# Fitting a minibinder to the N-terminal Ras-GEF domain

A phenylalanine on one of the target's helices is the landmark of this site, and in the starting model the binder's sheet lay across it. The target was the N-terminal Ras-GEF domain of Ras-GEF domain-containing family member 1A from Xenopus tropicalis, and the binder was an 86-residue miniprotein. All structures and outcomes here were computed, and none was measured.

Target sequence: QDGSLVSGSLEVLIERLVPTLDYYPDKTYIFTFLLSARIFIHPYEILAKVGQMCIKQKQQLESGSEADKAKLKSFAAKIIQLLREWTETFPFDFQDERARKEMKEIAQRITQCDEENGTIKKSISQMTQNVL

Starting binder: SEKKVEKFKKEAGDILEKAKNTKDKDEIRNAAKEIKSKAKELEKDDDDVKIALLLIDDEDDDEIVIALLVKYPGGIHFFLLKQKAQ

Computed backbone of the complex, before any changes:
Amino acid sequence: QDGSLVSGSLEVLIERLVPTLDYYPDKTYIFTFLLSARIFIHPYEILAKVGQMCIKQKQQLESGSEADKAKLKSFAAKIIQLLREWTETFPFDFQDERARKEMKEIAQRITQCDEENGTIKKSISQMTQNVL
Amino acid sequence: SEKKVEKFKKEAGDILEKAKNTKDKDEIRNAAKEIKSKAKELEKDDDDVKIALLLIDDEDDDEIVIALLVKYPGGIHFFLLKQKAQ
């Protein structure tokens, strides 16, 4: 009785893929969107747009009057988790050097907020090894 | 043309909205079949339109998923139906 129907343009679809402080996309959505979209859109193109949205949100969190290192860490962790799920589910997307470059740039930029990102940096290194 | 794509999007949306309101897996499978038929007709009539339809229907799970992606000169449109059904 409580079925879920989501629809929209490409920009809306990518926006729903990107986590926020209060939102993480449903696993079924991640799987089905990425599986179907590759027919028409290269993974590196989706990653580039995800990156733009991630950086914009990070900048908003940093410039708020109530900037909070804990919120930045929580957001970064969610972005890293999305990248981990993508690399685990569709590792072949990352045989393309452009996609690996986009992923590394997202991960590096989102984790540059402080020294406590060491665990996240280890996770990024493992993701890179898993797809190579 | 563009009018045919908009008609298809509206028809597919209406079919999926009805499927959202049922717990009968056969009705949801029939919705997917109907959309597939309309998609094939549109793709035959317009070389610039590409449509992908995905049905995930695990017999051991009461969850059923329809994903529909429409690429046309005006852009890309996506539908995702997720439903628990019997």
């Amino acid at each position: 009785q409580d079925g879920s129907l989501v629809s929209g343009s490409l920009e809306v679809l990518i926006e729903r893929l990107v986590p926020t402080l209060d939102y993480y996309p449903d696993k079924t959505y991640i799987f089905t969107f990425l599986l179907s979209a590759r027919i028409f859109i290269h993974p590196y193109e989706i990653l580039a747009k995800v990156g733009q949205m991630c950086i914009k949100q990070k900048q908003q969190l940093e410039s708020g009057s109530e900037a909070d290192k804990a919120k930045l860490k929580s957001f970064a962790a969610k972005i890293i988790q999305l990248l981990r799920e993508w690399t685990e589910t569709f590792p072949f997307d990352f045989q393309d050097e452009r996609a690996r470059k986009e992923m590394k740039e997202i991960a590096q930029r989102i984790t540059q907020c402080d020294e406590e990102n060491g665990t996240i940096k280890k996770s990024i290194s493992q993701m890179t090894q898993n797809v190579l | 043309s563009e009018k045919k794509v908009e008609k298809f999007k509206k028809e597919a949306g209406d079919i999926l909205e009805k499927a959202k309101n049922t717990k009968d897996k056969d009705e949801i499978r029939n919705a997917a079949k109907e959309i597939k038929s309309k998609a094939k007709e549109l793709e035959k009539d317009d070389d610039d339109v590409k449509i992908a339809l995905l049905l995930i229907d695990d017999e051991d799970d009461d969850e059923i998923v329809i994903a529909l992606l429409v690429k046309y000169p005006g852009g890309i449109h996506f539908f995702l139906l997720k439903q628990k059904a019997q």

The binder's third strand ran alongside the target's S4 to S9 strand, with F78, L80 and K82 hydrogen-bonded through their backbones to target G8, V6 and S4. Its sheet covered the target's helical surface from T28 to F40, and its first helix met the target's N-terminus. Each mutant was built on the best design so far, which I call the template.

## 1. K50->E

Binder K50, on the first strand, rested against target F40. The glutamate variant was predicted to associate more readily than the starting design, and it became the template.

E50 still leaned on F40, while binder I56 lost touch with target F31. These contacts do not explain the gain, though reversing a charge may have improved the local electrostatics.

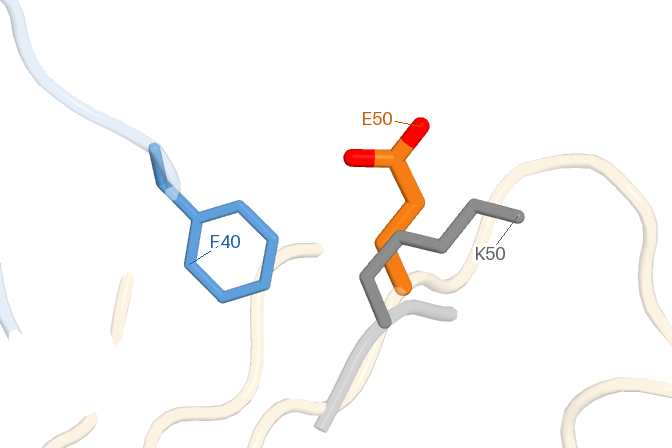
K50->E beside target F40, with the old side chain in gray, the new one in orange and the target in blue. In every panel, a dashed line is a polar contact in that particular model; the text follows the consensus of the predictions, so the two can differ.

## 2. E63->Q + K71->V

On the binder's second strand, E63 grazed target T28 and K71 lay against target F40. With both changed, modelled association was strongly disfavored, and the template stayed.

The mutant could not be placed reliably on the target. Valine may have been too short to cover the ring as lysine's methylenes had, but this pair could not separate that from the loss of either charge.

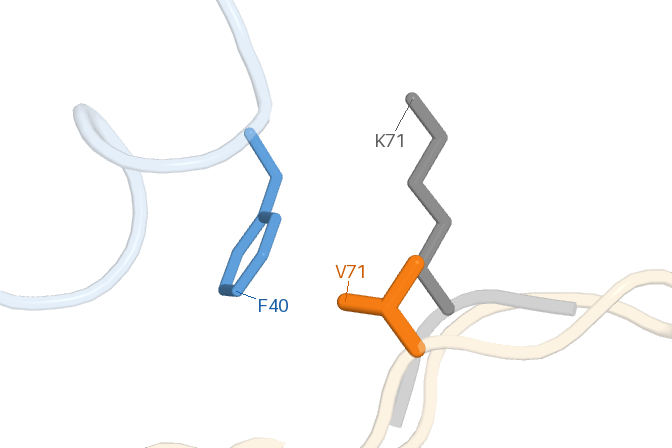
The K71->V change, shown with target F40.

## 3. L69->A

Binder L69, also on the second strand, touched target S36 and F40. Trimming it to alanine brought a loss of predicted affinity, so the leucine was kept.

A69 reached F40 but no longer S36. Binder I76 also came away from target I41, and binder L80 from target T32. The leucine probably filled space between sheet and helix that a methyl group could not.

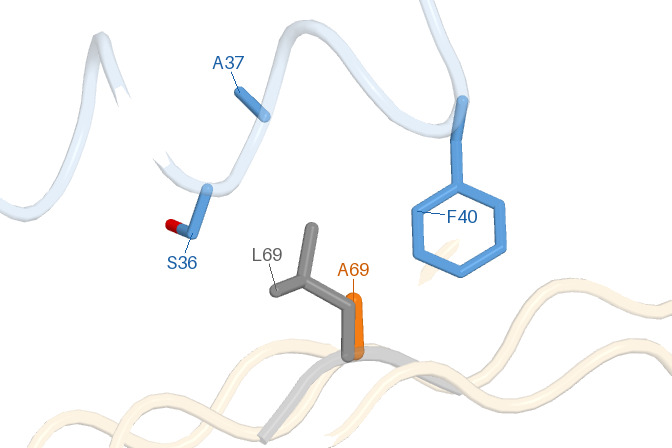
L69->A with target S36, A37 and F40.

## 4. A52->K

Binder A52 sat on the first strand against target I39 and F40. The lysine mutant was computed to be roughly affinity-neutral and was not carried forward.

K52 kept both partners. Binder N21 gained hydrogen bonding to target Q1 and binder I56 returned to target F31, while binder I76 left target I41. There was apparently room for a long side chain, though lysine drew no net benefit from it.

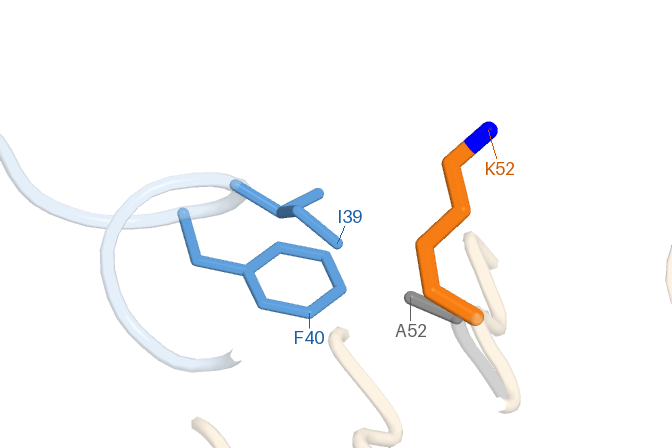
A52->K next to target I39 and F40.

## 5. L81->M

Binder L81, on the third strand, lay against target L5. The methionine variant was predicted to associate about as readily as the template, which was retained.

M81 only brushed target S4 and L5, but binder F79 now reached L5. Binder Q83 exchanged its hydrogen bond to the target G3 backbone for simple contact. Another hydrophobic side chain seemed acceptable, perhaps because F79 helped cover L5.

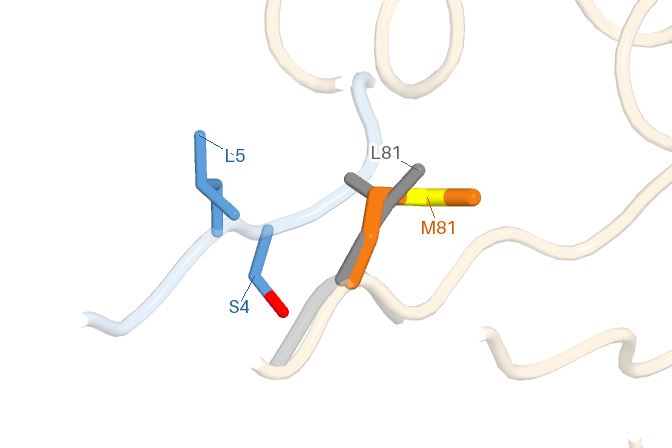
L81->M alongside target S4 and L5.

## 6. E63->T

Binder E63 made only glancing contact with target T28. For the binder carrying threonine, modelled association was disfavored relative to the template, and the change was dropped.

T63 had no lasting contact with the target. Binder E50, A52 and L69 lost target F40, I39 and S36 respectively, while binder K20 picked up target Q1 and L5, and binder I56 target F31. I read this as a shift of the sheet away from the F40 patch, so a lightly engaged residue may still influence how the binder sits.

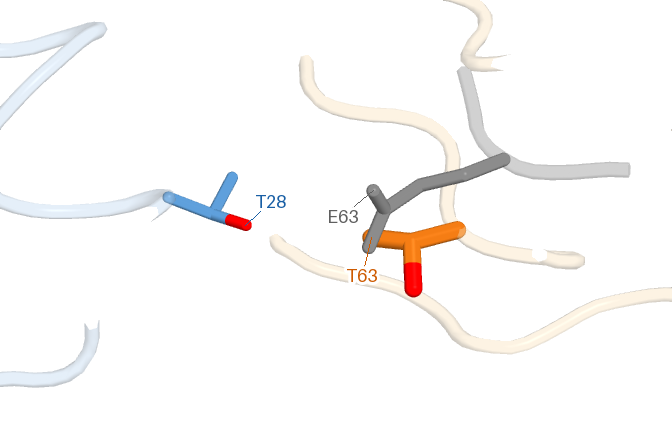
E63->T near target T28.

## 7. K20->A

Binder K20, on the first helix, touched target G3. Alanine left predicted affinity about level, and the template was unchanged.

A20 barely reached target Q1 and G3. Elsewhere, binder N21 met target Q1, binder I56 met target F31, and binder H77 hydrogen-bonded to the target G8 backbone. The long, charged side chain looked dispensable.

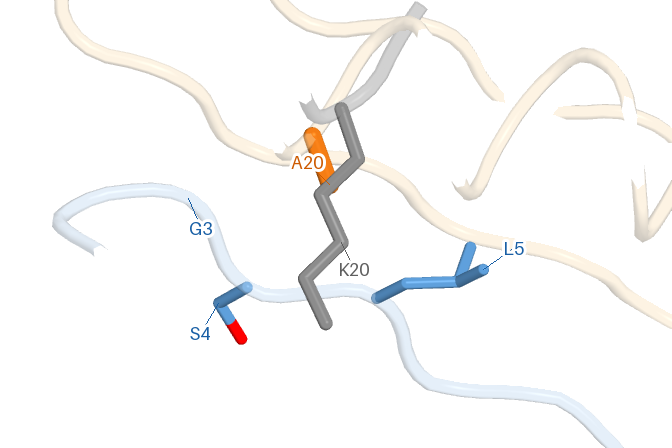
K20->A with target G3, S4 and L5.

## 8. K71->L

Binder K71, which lay against target F40, was this time changed alone. The mutant was predicted to be strongly affinity-reducing and was discarded.

Again no dependable pose emerged, so there were no new contacts to interpret. Both mutants with a branched hydrophobic residue here had fared badly, suggesting that hydrophobicity was no substitute for lysine. Its reach, flexibility or positive charge beside an aromatic ring may have mattered.

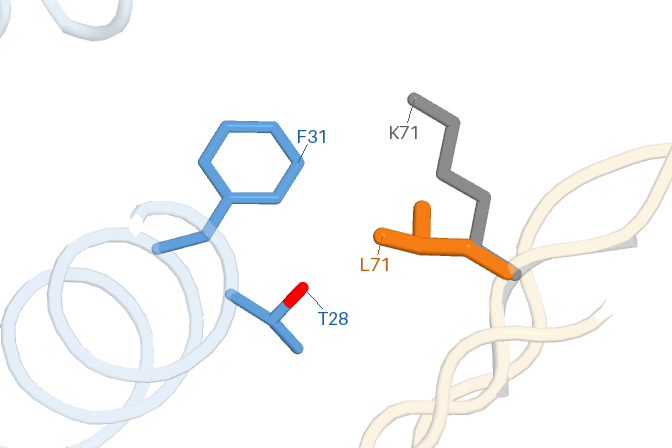
K71->L, with the old binder laid onto the new pose and target T28 and F31 drawn.

## 9. F79->Y

Binder F79, on the third strand, rested on target S7. The tyrosine variant was expected to associate less readily than the template, so phenylalanine stayed.

Y79 still touched S7, and binder H77 gained a hydrogen bond to the target G8 backbone. However, binder A52 lost target I39 and binder L54 lost target L35. Accommodating the hydroxyl may have nudged the sheet off the helix, though the local contacts showed no clear cause.

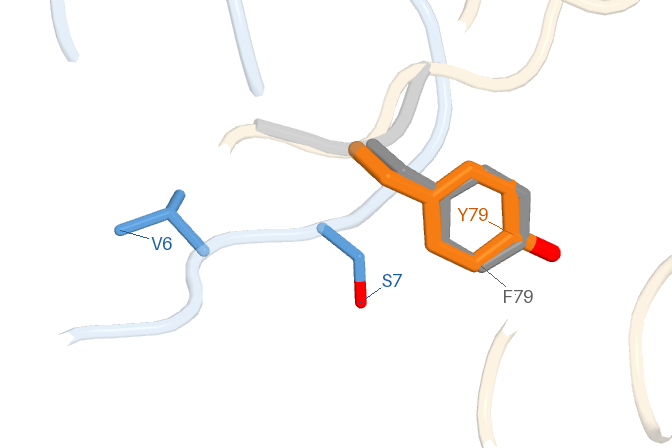
F79->Y beside target V6 and S7.

## 10. K82->P

Binder K82 paired its backbone with target S4, formed a salt bridge with target D26 and touched target T28. With proline there, computed association was less favorable, and the template was kept.

P82 merely skimmed target D2, G3, S4 and T28. Binder L54 and L80 lost target L35 and T32 respectively, and new contacts from binder E17, I56 and I76 did not compensate. Proline has neither an amide hydrogen nor a charge, so the penalty plausibly came from the broken strand pairing, the missing salt bridge or both.

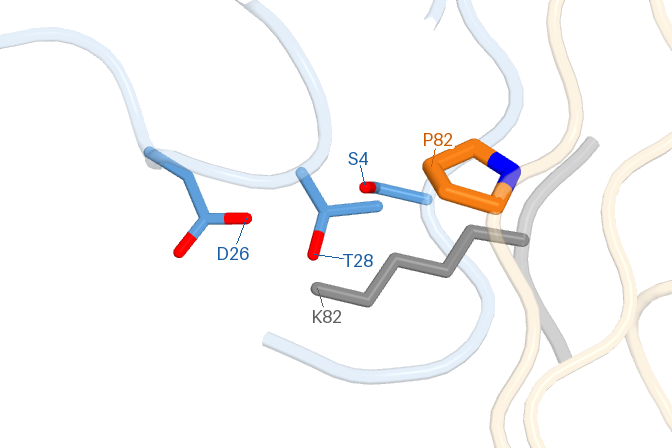
K82->P with target S4, D26 and T28.

## 11. L54->H

Binder L54, on the first strand, covered target L35 and S36. Histidine gave a loss in predicted affinity and was not adopted.

H54 kept S36 but traded L35 for target I39, which binder A52 no longer touched. Binder F78 also gained S36. A flat, polar ring was probably a poorer match than leucine for this largely aliphatic patch.

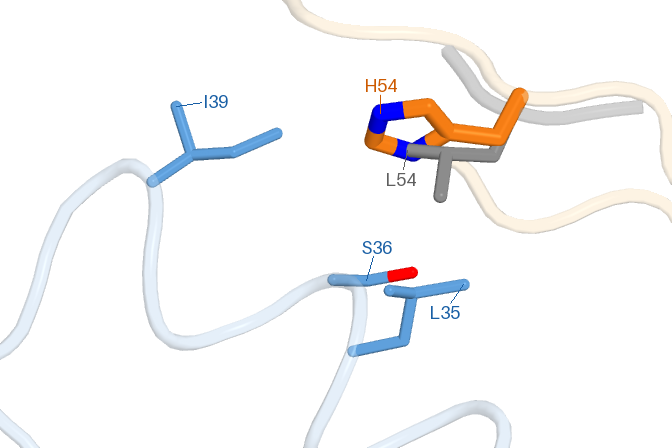
L54->H among target L35, S36 and I39.

## 12. L81->K

Binder L81, the neighbor of target L5, was next replaced by lysine. The change was computed to be sharply affinity-reducing, and leucine remained.

The model found no trustworthy placement for this binder. Since methionine had been tolerated, the likely trouble was a charge at a hydrophobic spot on the pairing strand.

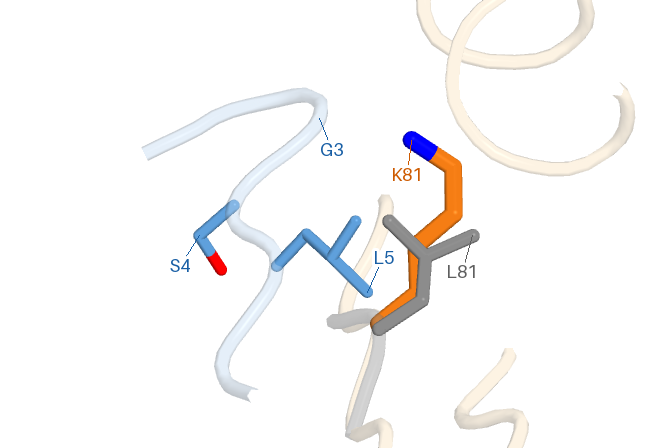
L81->K shown with target G3, S4 and L5.

## 13. K23->N

In the template, the binder's loop residue K23 hydrogen-bonded to the backbone of target Q1. The asparagine variant was predicted to associate about as readily, and it was not taken forward.

N23 made no persistent contact with the target, while binder F78 gained target S36. An exposed hydrogen bond to a chain end was probably worth little.

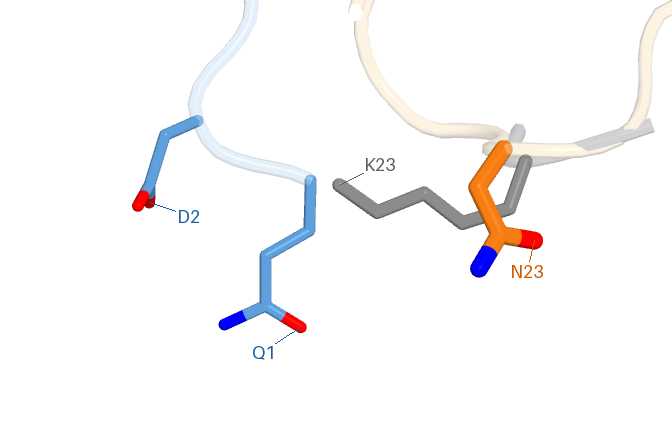
K23->N near target Q1 and D2.

## 14. K20->T + A52->W

Binder K20 touched target G3, and binder A52 faced target I39 and F40. For the double mutant, modelled association was strongly favored over the template, which it replaced.

T20 stayed against G3 and added a backbone-to-backbone hydrogen bond with it. W52 lay on I39 and F40, and binder I76 now reached F40 too. The broad indole may have buried that hydrophobic patch better than alanine or lysine, and the new bond may have steadied the target's N-terminus. Neither change was tried alone, so the credit belongs to the pair.

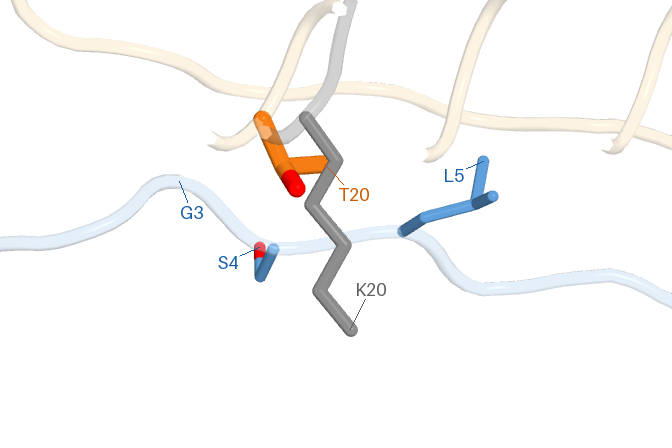
The K20->T change, shown with target G3, S4 and L5.

## 15. L80->I

Binder L80 paired its backbone with target V6 and set its side chain among target L13, Y29 and F33. The isoleucine mutant was predicted to be affinity-enhancing and was kept.

I80 preserved all of those contacts and added target T32. Beta-branched residues favor strands, so isoleucine may have supported the paired backbone while fitting the pocket more closely.

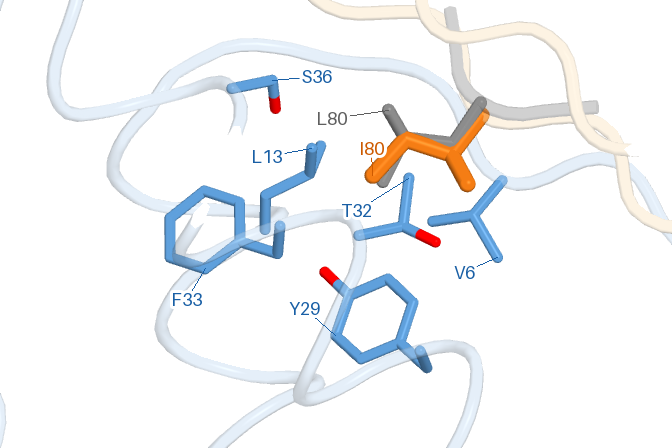
L80->I with target V6, L13, Y29, T32, F33 and S36.

## What the target wants

The best design carried K50->E + K20->T + A52->W + L80->I. It had a confidently modelled interface and was predicted to bind far better than the start.

Final binder: SEKKVEKFKKEAGDILEKATNTKDKDEIRNAAKEIKSKAKELEKDDDDVEIWLLLIDDEDDDEIVIALLVKYPGGIHFFILKQKAQ

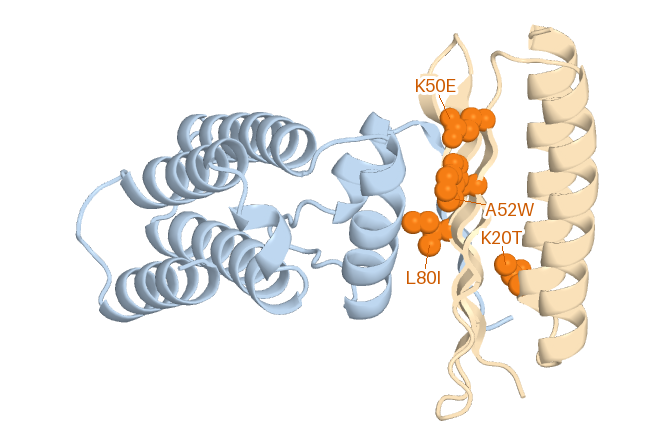
The whole final complex, with the target in pale blue, the binder in pale orange and the side chains that differ from the start as orange spheres.

The predictions favored a binder strand paired with the target's own through the backbones of positions 78, 80 and 82. On that strand, they favored hydrophobic F78 and I80 against target L13 and F33, K82 within reach of target D26, phenylalanine over tyrosine at 79, and leucine or methionine at 81.

Over the target helix, they favored substantial nonpolar cover from binder L54 and L69, with E50 and K71 beside target F40 and E63 near target T28. Tryptophan at binder position 52 was favored in combination with threonine at 20, while the original lysines at 20 and 23 could each go at little predicted cost.

The changes to avoid in the binder, by these predictions, were proline at 82, lysine at 81, alanine at 69, histidine at 54, threonine at 63 and a branched hydrophobic residue in place of K71.